Side-chain replacements in a nanobody modelled against a Bacillota protein

The target was a nucleotide modification associated domain-containing protein from Bacillota, possibly a single domain of it.

Target sequence: MMKNNNKFDRHKQLCEELNEVYKAKNIAYGDSFGKTFQELGVISAVTRMYDKFNRIKALSTGAENKVMDESLKDTFKDMANYCLMTLIELEIQEQRGSEDVE

Starting nanobody, numbered sequentially along the chain: QVQLVESGGGLVQAGGSLRLSCAASGFTEVVWRMEWYRQAPGKEREGVASIYVTGHGTRYADSVKGRFTISRDNAKNTVYLQMNSLKPEDTAVYYCNVKAFGPGDEKYNYWGQGTQVTVSA

The two are predicted to dock like this:
């Protein structure tokens, strides 16, 4: 029998890991992502994600063969967290915009 | 420099208990996950237990669930592994592992030197 439920469990575990990483960085370094997003808007998040996307491209084309698997996974995790953090900031922005006439 | 110092290993009879400690020092990076691994002779290193720094999230290998407990001292960068009801198949070198972030997205993965645990029948 195939273990189809392993992927559901792994997905949940990865989400937990992303949250733990986010909390640890926020505690240690503050919410600089949020501050920059509030100042510059969504383009600040897009710029960070462009950097991660370009790294994923380079790793996927075989330009670097050593420890590539670990570095690729880490870059995807960084990208995933930037997406979640962007969603948080967009929700905050929508709440403020609906109440702010300026 | 970063140092991981394991202690608490030794020889114990089956059914006994040991408590391993790993004192971590010298970090300028942000530690976010601390883990125990083990490696028996002729086998690959395997994960035993892990703990997240910011929460109470813990994970255990199926072979040790209910017998081993990972814990962390919040005031010190020290992780513990309480091993109860030890079995001969728990015999291995136990390694401390620490995962950390630098500024930006730099990632670090540090290993201790290991401590021997031997469980006699």
């Amino acid at each position: 029998m195939m273990k189809n439920n392993n992927k559901f469990d792994r997905h949940k575990q990865l989400c937990e890991e992303l949250n733990e990483v986010y909390k640890a960085k926020n505690i240690a370094y503050g919410d600089s992502f949020g501050k920059t997003f509030q100042e510059l808007g969504v383009i600040s998040a897009v710029t960070r994600m462009y950097d991660k996307f370009n790294r994923i491209k380079a790793l996927s084309t075989g330009a670097e063969n050593k420890v590539m698997d670990e570095s690729l996974k880490d870059t995807f995790k960084d990208m995933a967290n930037y997406c979640l953090m962007t969603l948080i900031e967009l929700e905050i922005q929508e709440q403020r915009g609906s109440e702010d006439v300026e | 420099q970063v140092q991981l110092v394991e202690s608490g290993g030794g020889l114990v009879q089956a059914g006994g208990s040991l408590r391993l400690s790993c004192a971590a020092s010298g970090f300028t990076e942000v530690v976010w996950r601390m883990e125990w691994y083990r490696q028996a002779p002729g086998k690959e290193r395997e994960g035993v237990a892990s703990i997240y720094v910011t929460g109470h999230g813990t994970r255990y290998a199926d072979s040790v669930k209910g017998r081993f407990t990972i814990s962390r001292d919040n005031a010190k960068n020290t992780v513990y592994l309480q091993m109860n009801s030890l079995k001969p198949e728990d015999t291995a070198v136990y390694y401390c592992n620490v995962k950390a972030f630098g500024p930006g997205d730099e990632k670090y993965n540090y290993w201790g030197q290991g401590t021997q645990v031997t469980v006699s029948a």

All structures and binding effects described here were predicted by computation rather than measured in the laboratory.

With T54I in place in the first trial, the target was predicted to be engaged better than by the starting design. In the binder's CDR2, Thr54 had hydrogen-bonded to target Glu20 and rested against Ala24. Isoleucine gave up that bond but lay against target Lys23, Ala24 and Ile27, while binder Tyr52 gained contact with target Glu16. A larger nonpolar side chain probably suited this helical patch, where even lysine offers a hydrocarbon stem. The variant became the current lead.

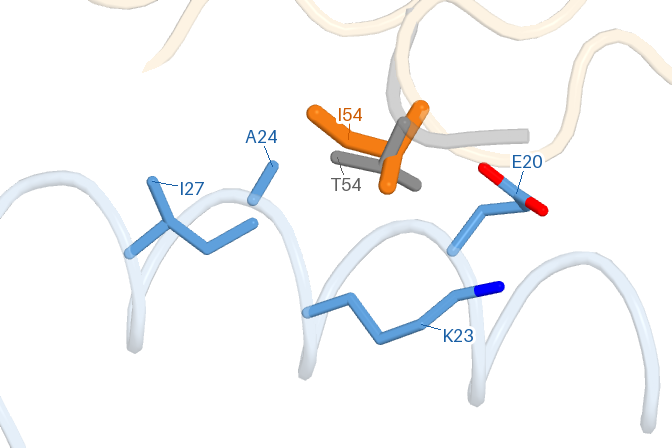
T54I beside target Glu20, Lys23, Ala24 and Ile27, with the old side chain in gray, the new one in orange and target residues in blue. In every panel, a dashed line is a polar contact in that particular model; some don't hold up in repeat predictions, and the text doesn't count them.

Introduced into the binder, V53L + P103R gave a predicted affinity about equal to that of the current lead. In CDR2, Val53 had only grazed target Glu20, whereas Leu53 formed a backbone hydrogen bond to it. In CDR3, Arg103 lay against target Tyr29, which proline had merely brushed. The added contacts brought no evident net benefit, and neither replacement was kept.

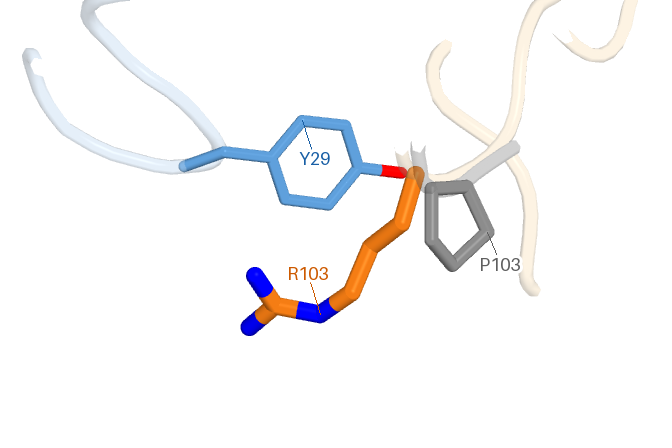
P103R beside target Tyr29.

For G55W + K107F, predicted binding was far lower, and no reliable placement on the target was found. Binder Gly55 had made a backbone hydrogen bond to target Glu20, and Lys107 in CDR3 had touched target Asp74 and formed a salt bridge with Asp78. Tryptophan may have crowded the target helix, and phenylalanine could not pair with an acid, but the two effects could not be separated. The pair was discarded.

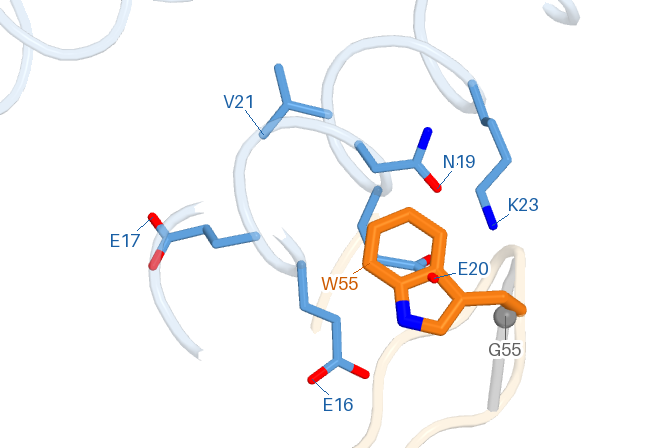
G55W laid onto the earlier design's pose, near target Glu16, Glu17, Asn19, Glu20, Val21 and Lys23.

In the presence of F101I, modelled binding appeared diminished. Phe101 in CDR3 had rested against target Lys25, whereas Ile101 made a backbone hydrogen bond to target Tyr29, and the nanobody settled in a different position. Binder Trp32 and Arg33 lost their hold on target Glu17, with Arg33 turning to Glu70 and Asp74. In this background, removing the ring seemed to unsettle the wider interface, and the current lead was retained.

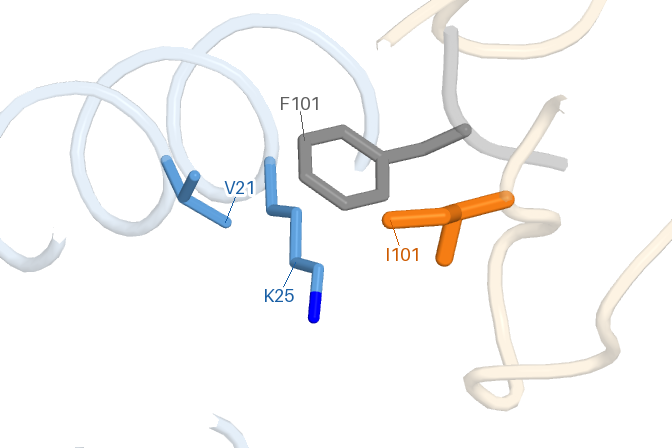
F101I beside target Val21 and Lys25.

With P103L in place, the target was predicted to be engaged about as well as by the current lead. Binder Leu103 made fuller contact with target Tyr29 than proline had, much as arginine did earlier. Covering more of that ring was apparently not enough by itself, and the replacement was not kept.

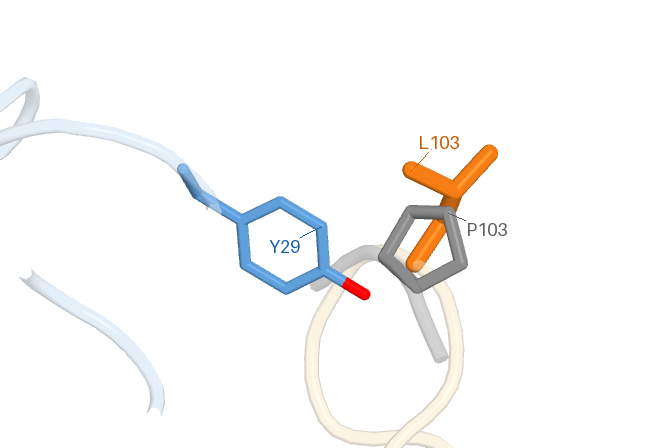
P103L beside target Tyr29.

Introduced together, F101Y + P103N improved the predicted affinity. Binder Tyr101 preserved the contact with target Lys25, added one with Val21 and made a backbone hydrogen bond to Tyr29, while Asn103 lay closer against Tyr29 than proline had. Binder Val30 in CDR1 also gained a backbone hydrogen bond to that tyrosine. The pair may have seated both loops more snugly, although neither replacement could be credited alone. Both were carried forward in the current lead.

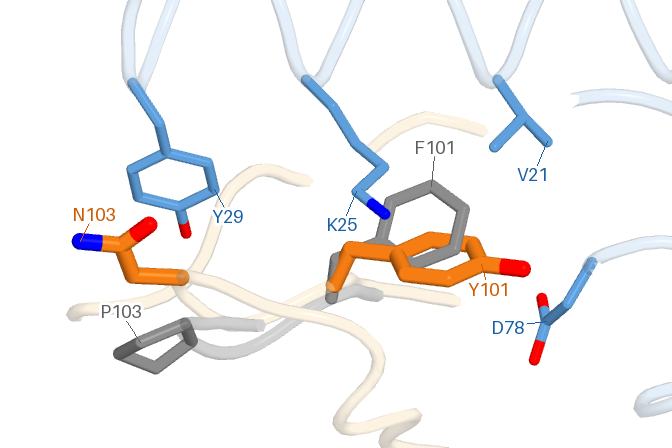
F101Y + P103N with target Val21, Lys25, Tyr29 and Asp78.

For D105V, computed binding was far lower. Asp105 in CDR3 had formed salt bridges with target Lys25 and Lys52 and a hydrogen bond with Tyr82, despite lying near the similarly charged Asp78. Valine made none of these and only skimmed target Tyr29, to which binder Val30 and Tyr101 lost their backbone hydrogen bonds. This single replacement suggested that the carboxylate anchored the loop in a basic site, and it was rejected.

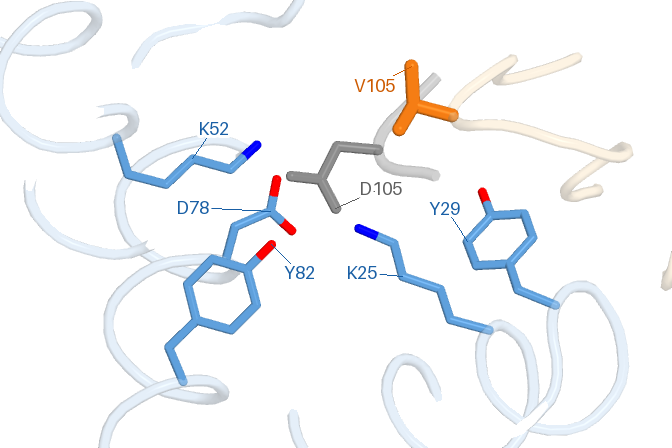
D105V with target Lys25, Tyr29, Lys52, Asp78 and Tyr82.

In the presence of V53S, predicted binding appeared greatly diminished. Binder Val53 had made only marginal contact with target Glu20, and serine made no consistent contact at all. Yet the nanobody moved, with its Trp32 leaving target Glu17 and Val21 and its Arg33 and Tyr52 bonding to target Asp74. The contacts at position 53 did not explain so large a loss. Since leucine had been tolerated, a nonpolar side chain may have been needed to support CDR2 itself. Valine was retained.

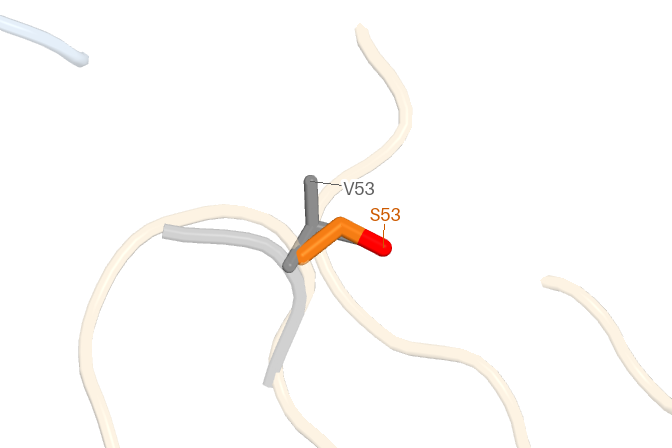
V53S, with the old binder laid onto the new pose and no target residue near enough to be drawn.

With G47N + Y101I in place, the target was predicted to be engaged better than by the current lead. Binder position 47, in the framework, made no persistent target contact as either residue. Ile101 let go of target Val21 but kept the Lys25 contact and the backbone hydrogen bond to Tyr29. A backbone hydrogen bond to target Lys25 passed from binder Gly104 to Asn103. Isoleucine had fared worse alongside Pro103 and Gly47, so its value probably depended on the rest of the binder, although the gain could not be assigned to either replacement. This variant became the current lead.

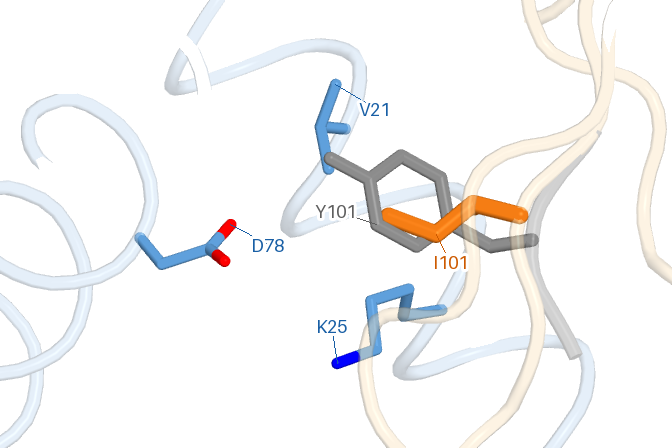
Y101I with target Val21, Lys25 and Asp78.

Introduced into the binder, N103G + D105S severely compromised the predicted affinity. Gly103 lost the backbone hydrogen bond to target Lys25 and most of the contact with Tyr29. Ser105 hydrogen-bonded to target Lys25 but lacked the aspartate's salt bridges and its bond to Tyr82. A neutral hydroxyl seemed a poor substitute for the charge, though glycine may also have loosened the loop. Neither was adopted.

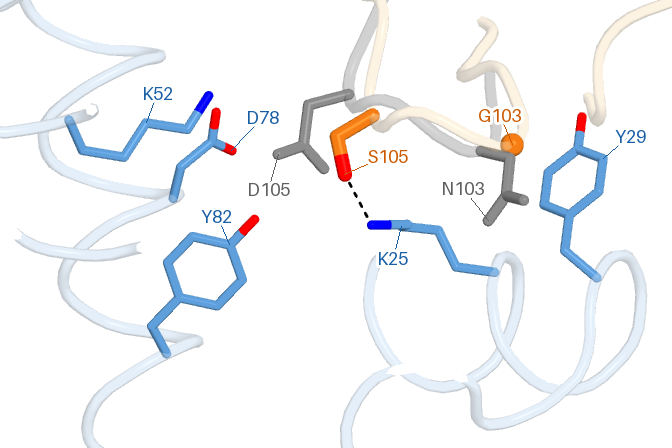
N103G + D105S with target Lys25, Tyr29, Lys52, Asp78 and Tyr82.

For I54K + D105Y, modelled binding was much lower. Binder Lys54 touched only Ala24 of the target patch that isoleucine had covered, losing Lys23 and Ile27. Tyr105 lay against target Lys25, Asp78 and Tyr82 without the aspartate's polar bonds. Both nonpolar coverage and charge pairing were thus reduced, and either may have contributed. The current lead was unchanged.

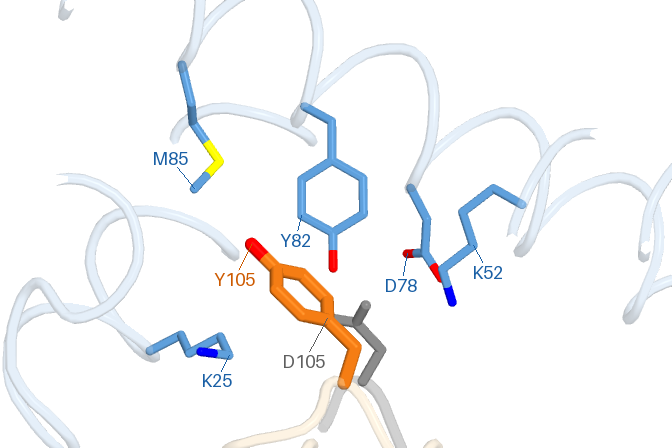
D105Y among target Lys25, Lys52, Asp78, Tyr82 and Met85.

In the presence of G55R, predicted binding appeared diminished. Binder Arg55 kept glycine's backbone hydrogen bond to target Glu20, touched Glu16 and Glu20 and hydrogen-bonded to Asn19. However, it brought a positive charge near target Lys23, and binder Tyr52 lost contact with target Glu16. Repulsion or crowding may have outweighed the new contacts, and glycine was retained.

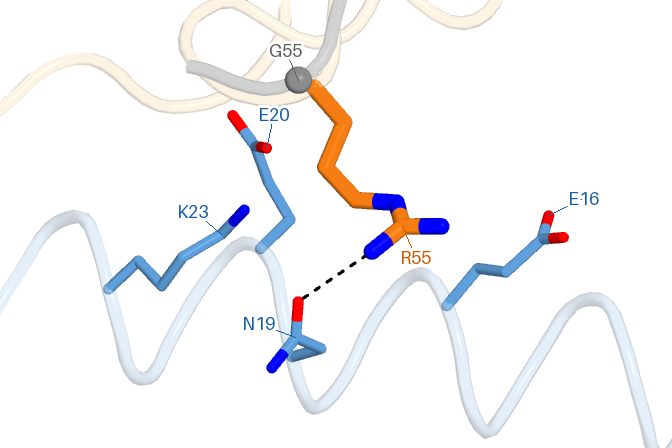
G55R with target Glu16, Asn19, Glu20 and Lys23.

With Y52S + D105E in place, the target was predicted to be engaged far less well than by the current lead, and the model yielded no dependable arrangement of the complex. Serine removed the binder's Tyr52 ring, which had spanned target Glu16, Glu17 and Glu20. Glutamate preserved the charge at binder position 105 but lengthened its reach. Because the two came together, whether glutamate alone would be tolerated remained open. Both were dropped.

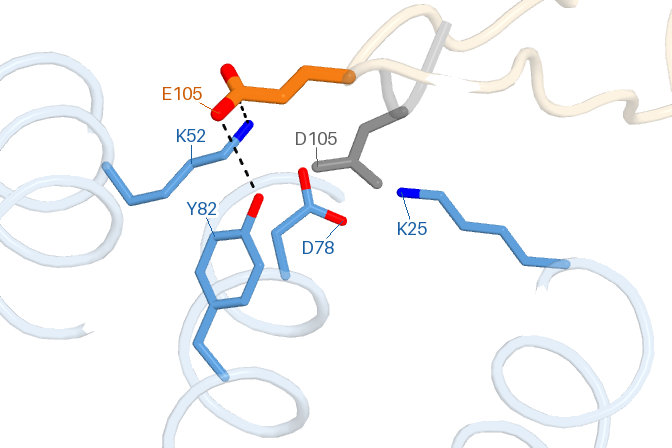
D105E with target Lys25, Lys52, Asp78 and Tyr82.

Introduced into the binder, V30L + G102S gave a much weaker predicted affinity. Leu30 kept valine's contacts with target Ala24, Ala28 and Tyr29 and added Lys25, while Ser102, like glycine, only brushed target Lys25 and Tyr29. The losses lay elsewhere, as binder Asn103 lost its backbone hydrogen bond to target Lys25 and Asp105 its salt bridge with target Lys52. Extra bulk at either position may have displaced CDR3, and the pair was not kept.

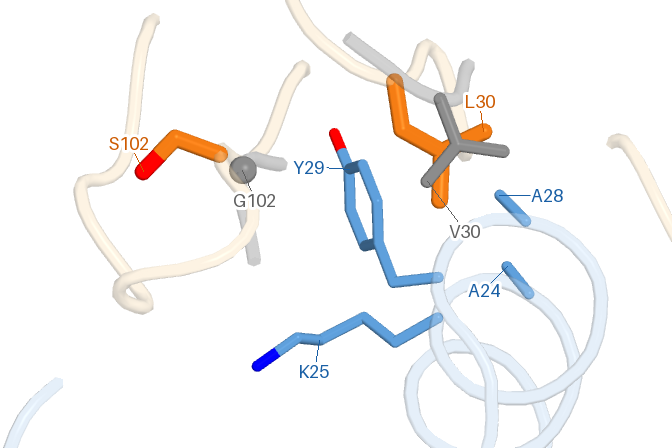
V30L + G102S with target Ala24, Lys25, Ala28 and Tyr29.

For G55S + D105R, computed binding was far lower. Binder Ser55 kept the backbone hydrogen bond to target Glu20 and added one through its side chain. Arg105, now matching the target lysines in charge, left the aspartate's site for target Tyr29 and Ser32, near the likewise positive Arg48. Binder Val30 and Ile101 lost their backbone hydrogen bonds to target Tyr29. Charge reversal was the likelier cause, although serine was not tested alone. The current lead stood.

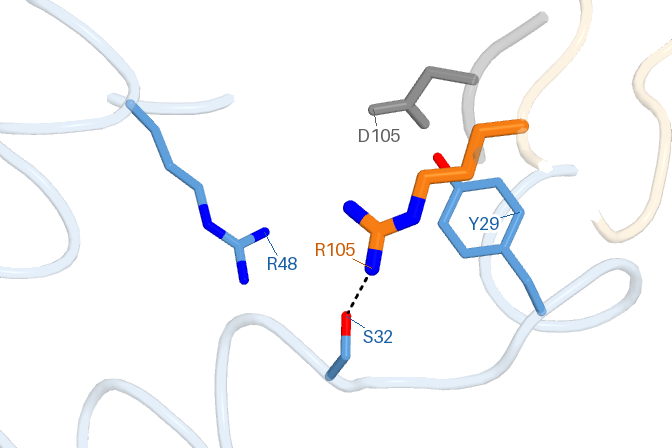
D105R, with the old binder laid onto the new pose, near target Tyr29, Ser32 and Arg48.

In the presence of V30E, modelled binding appeared diminished. Binder Glu30 reproduced valine's contacts with target Ala24, Ala28 and Tyr29, including the backbone hydrogen bond, but binder Asn103 lost its bond to target Lys25. A carboxylate was probably ill suited to this largely nonpolar patch, and the same bond had been lost in the Leu30 variant, hinting that longer side chains disturbed CDR3. Valine was kept.

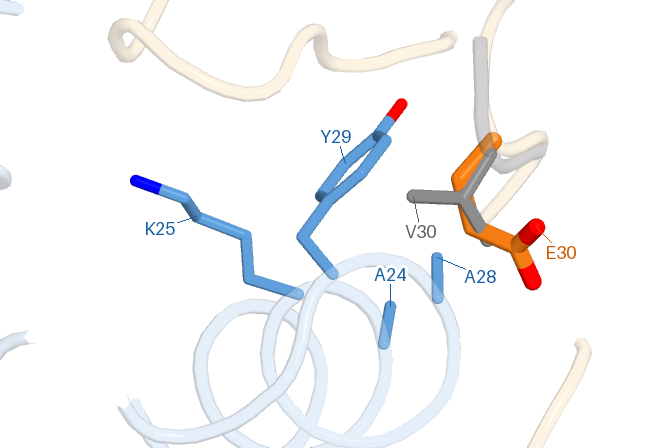
V30E with target Ala24, Lys25, Ala28 and Tyr29.

With N103T + D105Y in place, the target was predicted to be engaged far worse than by the current lead. Binder Thr103 retained asparagine's backbone hydrogen bond to target Lys25 and its contact with Tyr29. Tyr105 merely leaned on target Lys25, without the salt bridges or the bond to Tyr82. The contacts therefore pointed to the missing aspartate, and the pair was rejected.

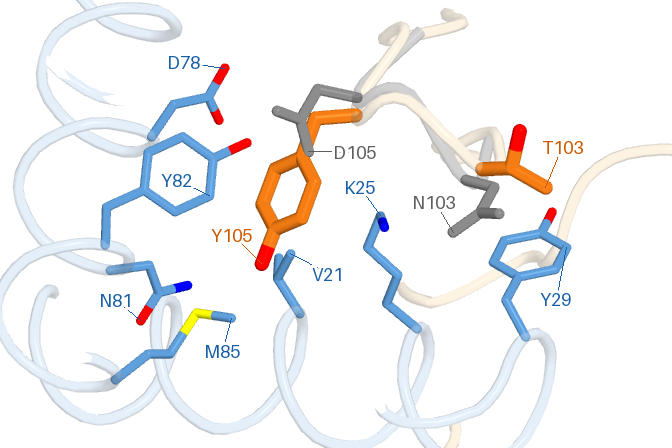
N103T + D105Y with target residues including Lys25, Tyr29, Asp78 and Tyr82.

Introduced into the binder, I101V + D105Y sharply reduced the predicted affinity. Val101 kept the backbone hydrogen bond to target Tyr29 but touched Val21 instead of Lys25. Tyr105 spread across target Val21, Lys25, Asp78 and Tyr82. As in the other variants carrying this tyrosine, surface contact apparently could not make up for lost charge pairing. Neither replacement was retained.

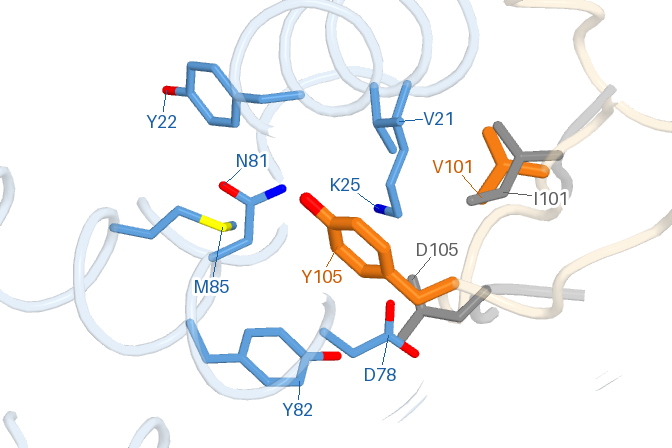
I101V + D105Y with target residues including Val21, Lys25, Asp78 and Tyr82.

The best design overall was the lead established in the ninth trial, which carried G47N + T54I + F101I + P103N relative to the start. It was predicted to bind far better than the starting nanobody, and its interface was modelled with confidence.

Final sequence: QVQLVESGGGLVQAGGSLRLSCAASGFTEVVWRMEWYRQAPGKERENVASIYVIGHGTRYADSVKGRFTISRDNAKNTVYLQMNSLKPEDTAVYYCNVKAIGNGDEKYNYWGQGTQVTVSA

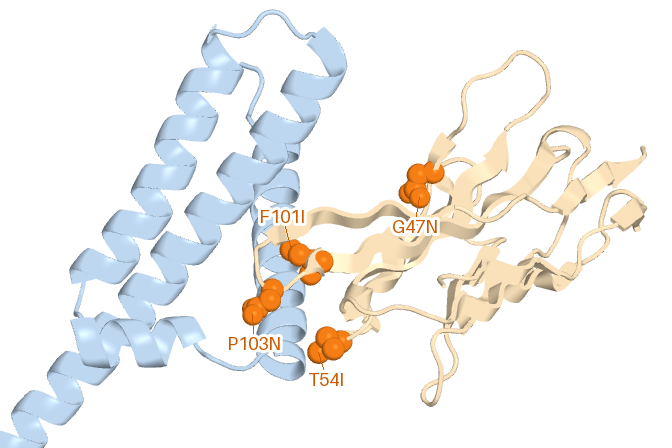
The whole final complex, with the target in pale blue, the binder in pale orange and side chains differing from the start as orange spheres.

Overall, the predictions favored an aspartate at binder position 105, paired with target Lys25 and Lys52 and hydrogen-bonded to Tyr82. Every variant lacking it fared far worse, although only valine was tried in isolation. They also favored isoleucine at binder position 54, over target Lys23, Ala24 and Ile27, and a compact, nonpolar valine at position 30, against target Ala24, Ala28 and Tyr29. Binder positions 101 and 103 tolerated several side chains, depending on context, and did best as isoleucine and asparagine, with backbone hydrogen bonds to target Tyr29 and Lys25, respectively. Any contribution from framework Asn47 remained unresolved.

The favored interface also kept binder Trp32 against target Glu17 and Val21, Arg33 paired with target Glu17, Tyr52 across target Glu16, Glu17 and Glu20, and Lys107 paired with target Asp78, though none of these was varied alone. The predictions argued against removing the charge at binder position 105, placing serine at the nonpolar position 53, lengthening or charging position 30, and putting a bulky side chain in place of Gly55. Added contacts generally did not help when they came at the expense of the existing salt bridges and backbone hydrogen bonds.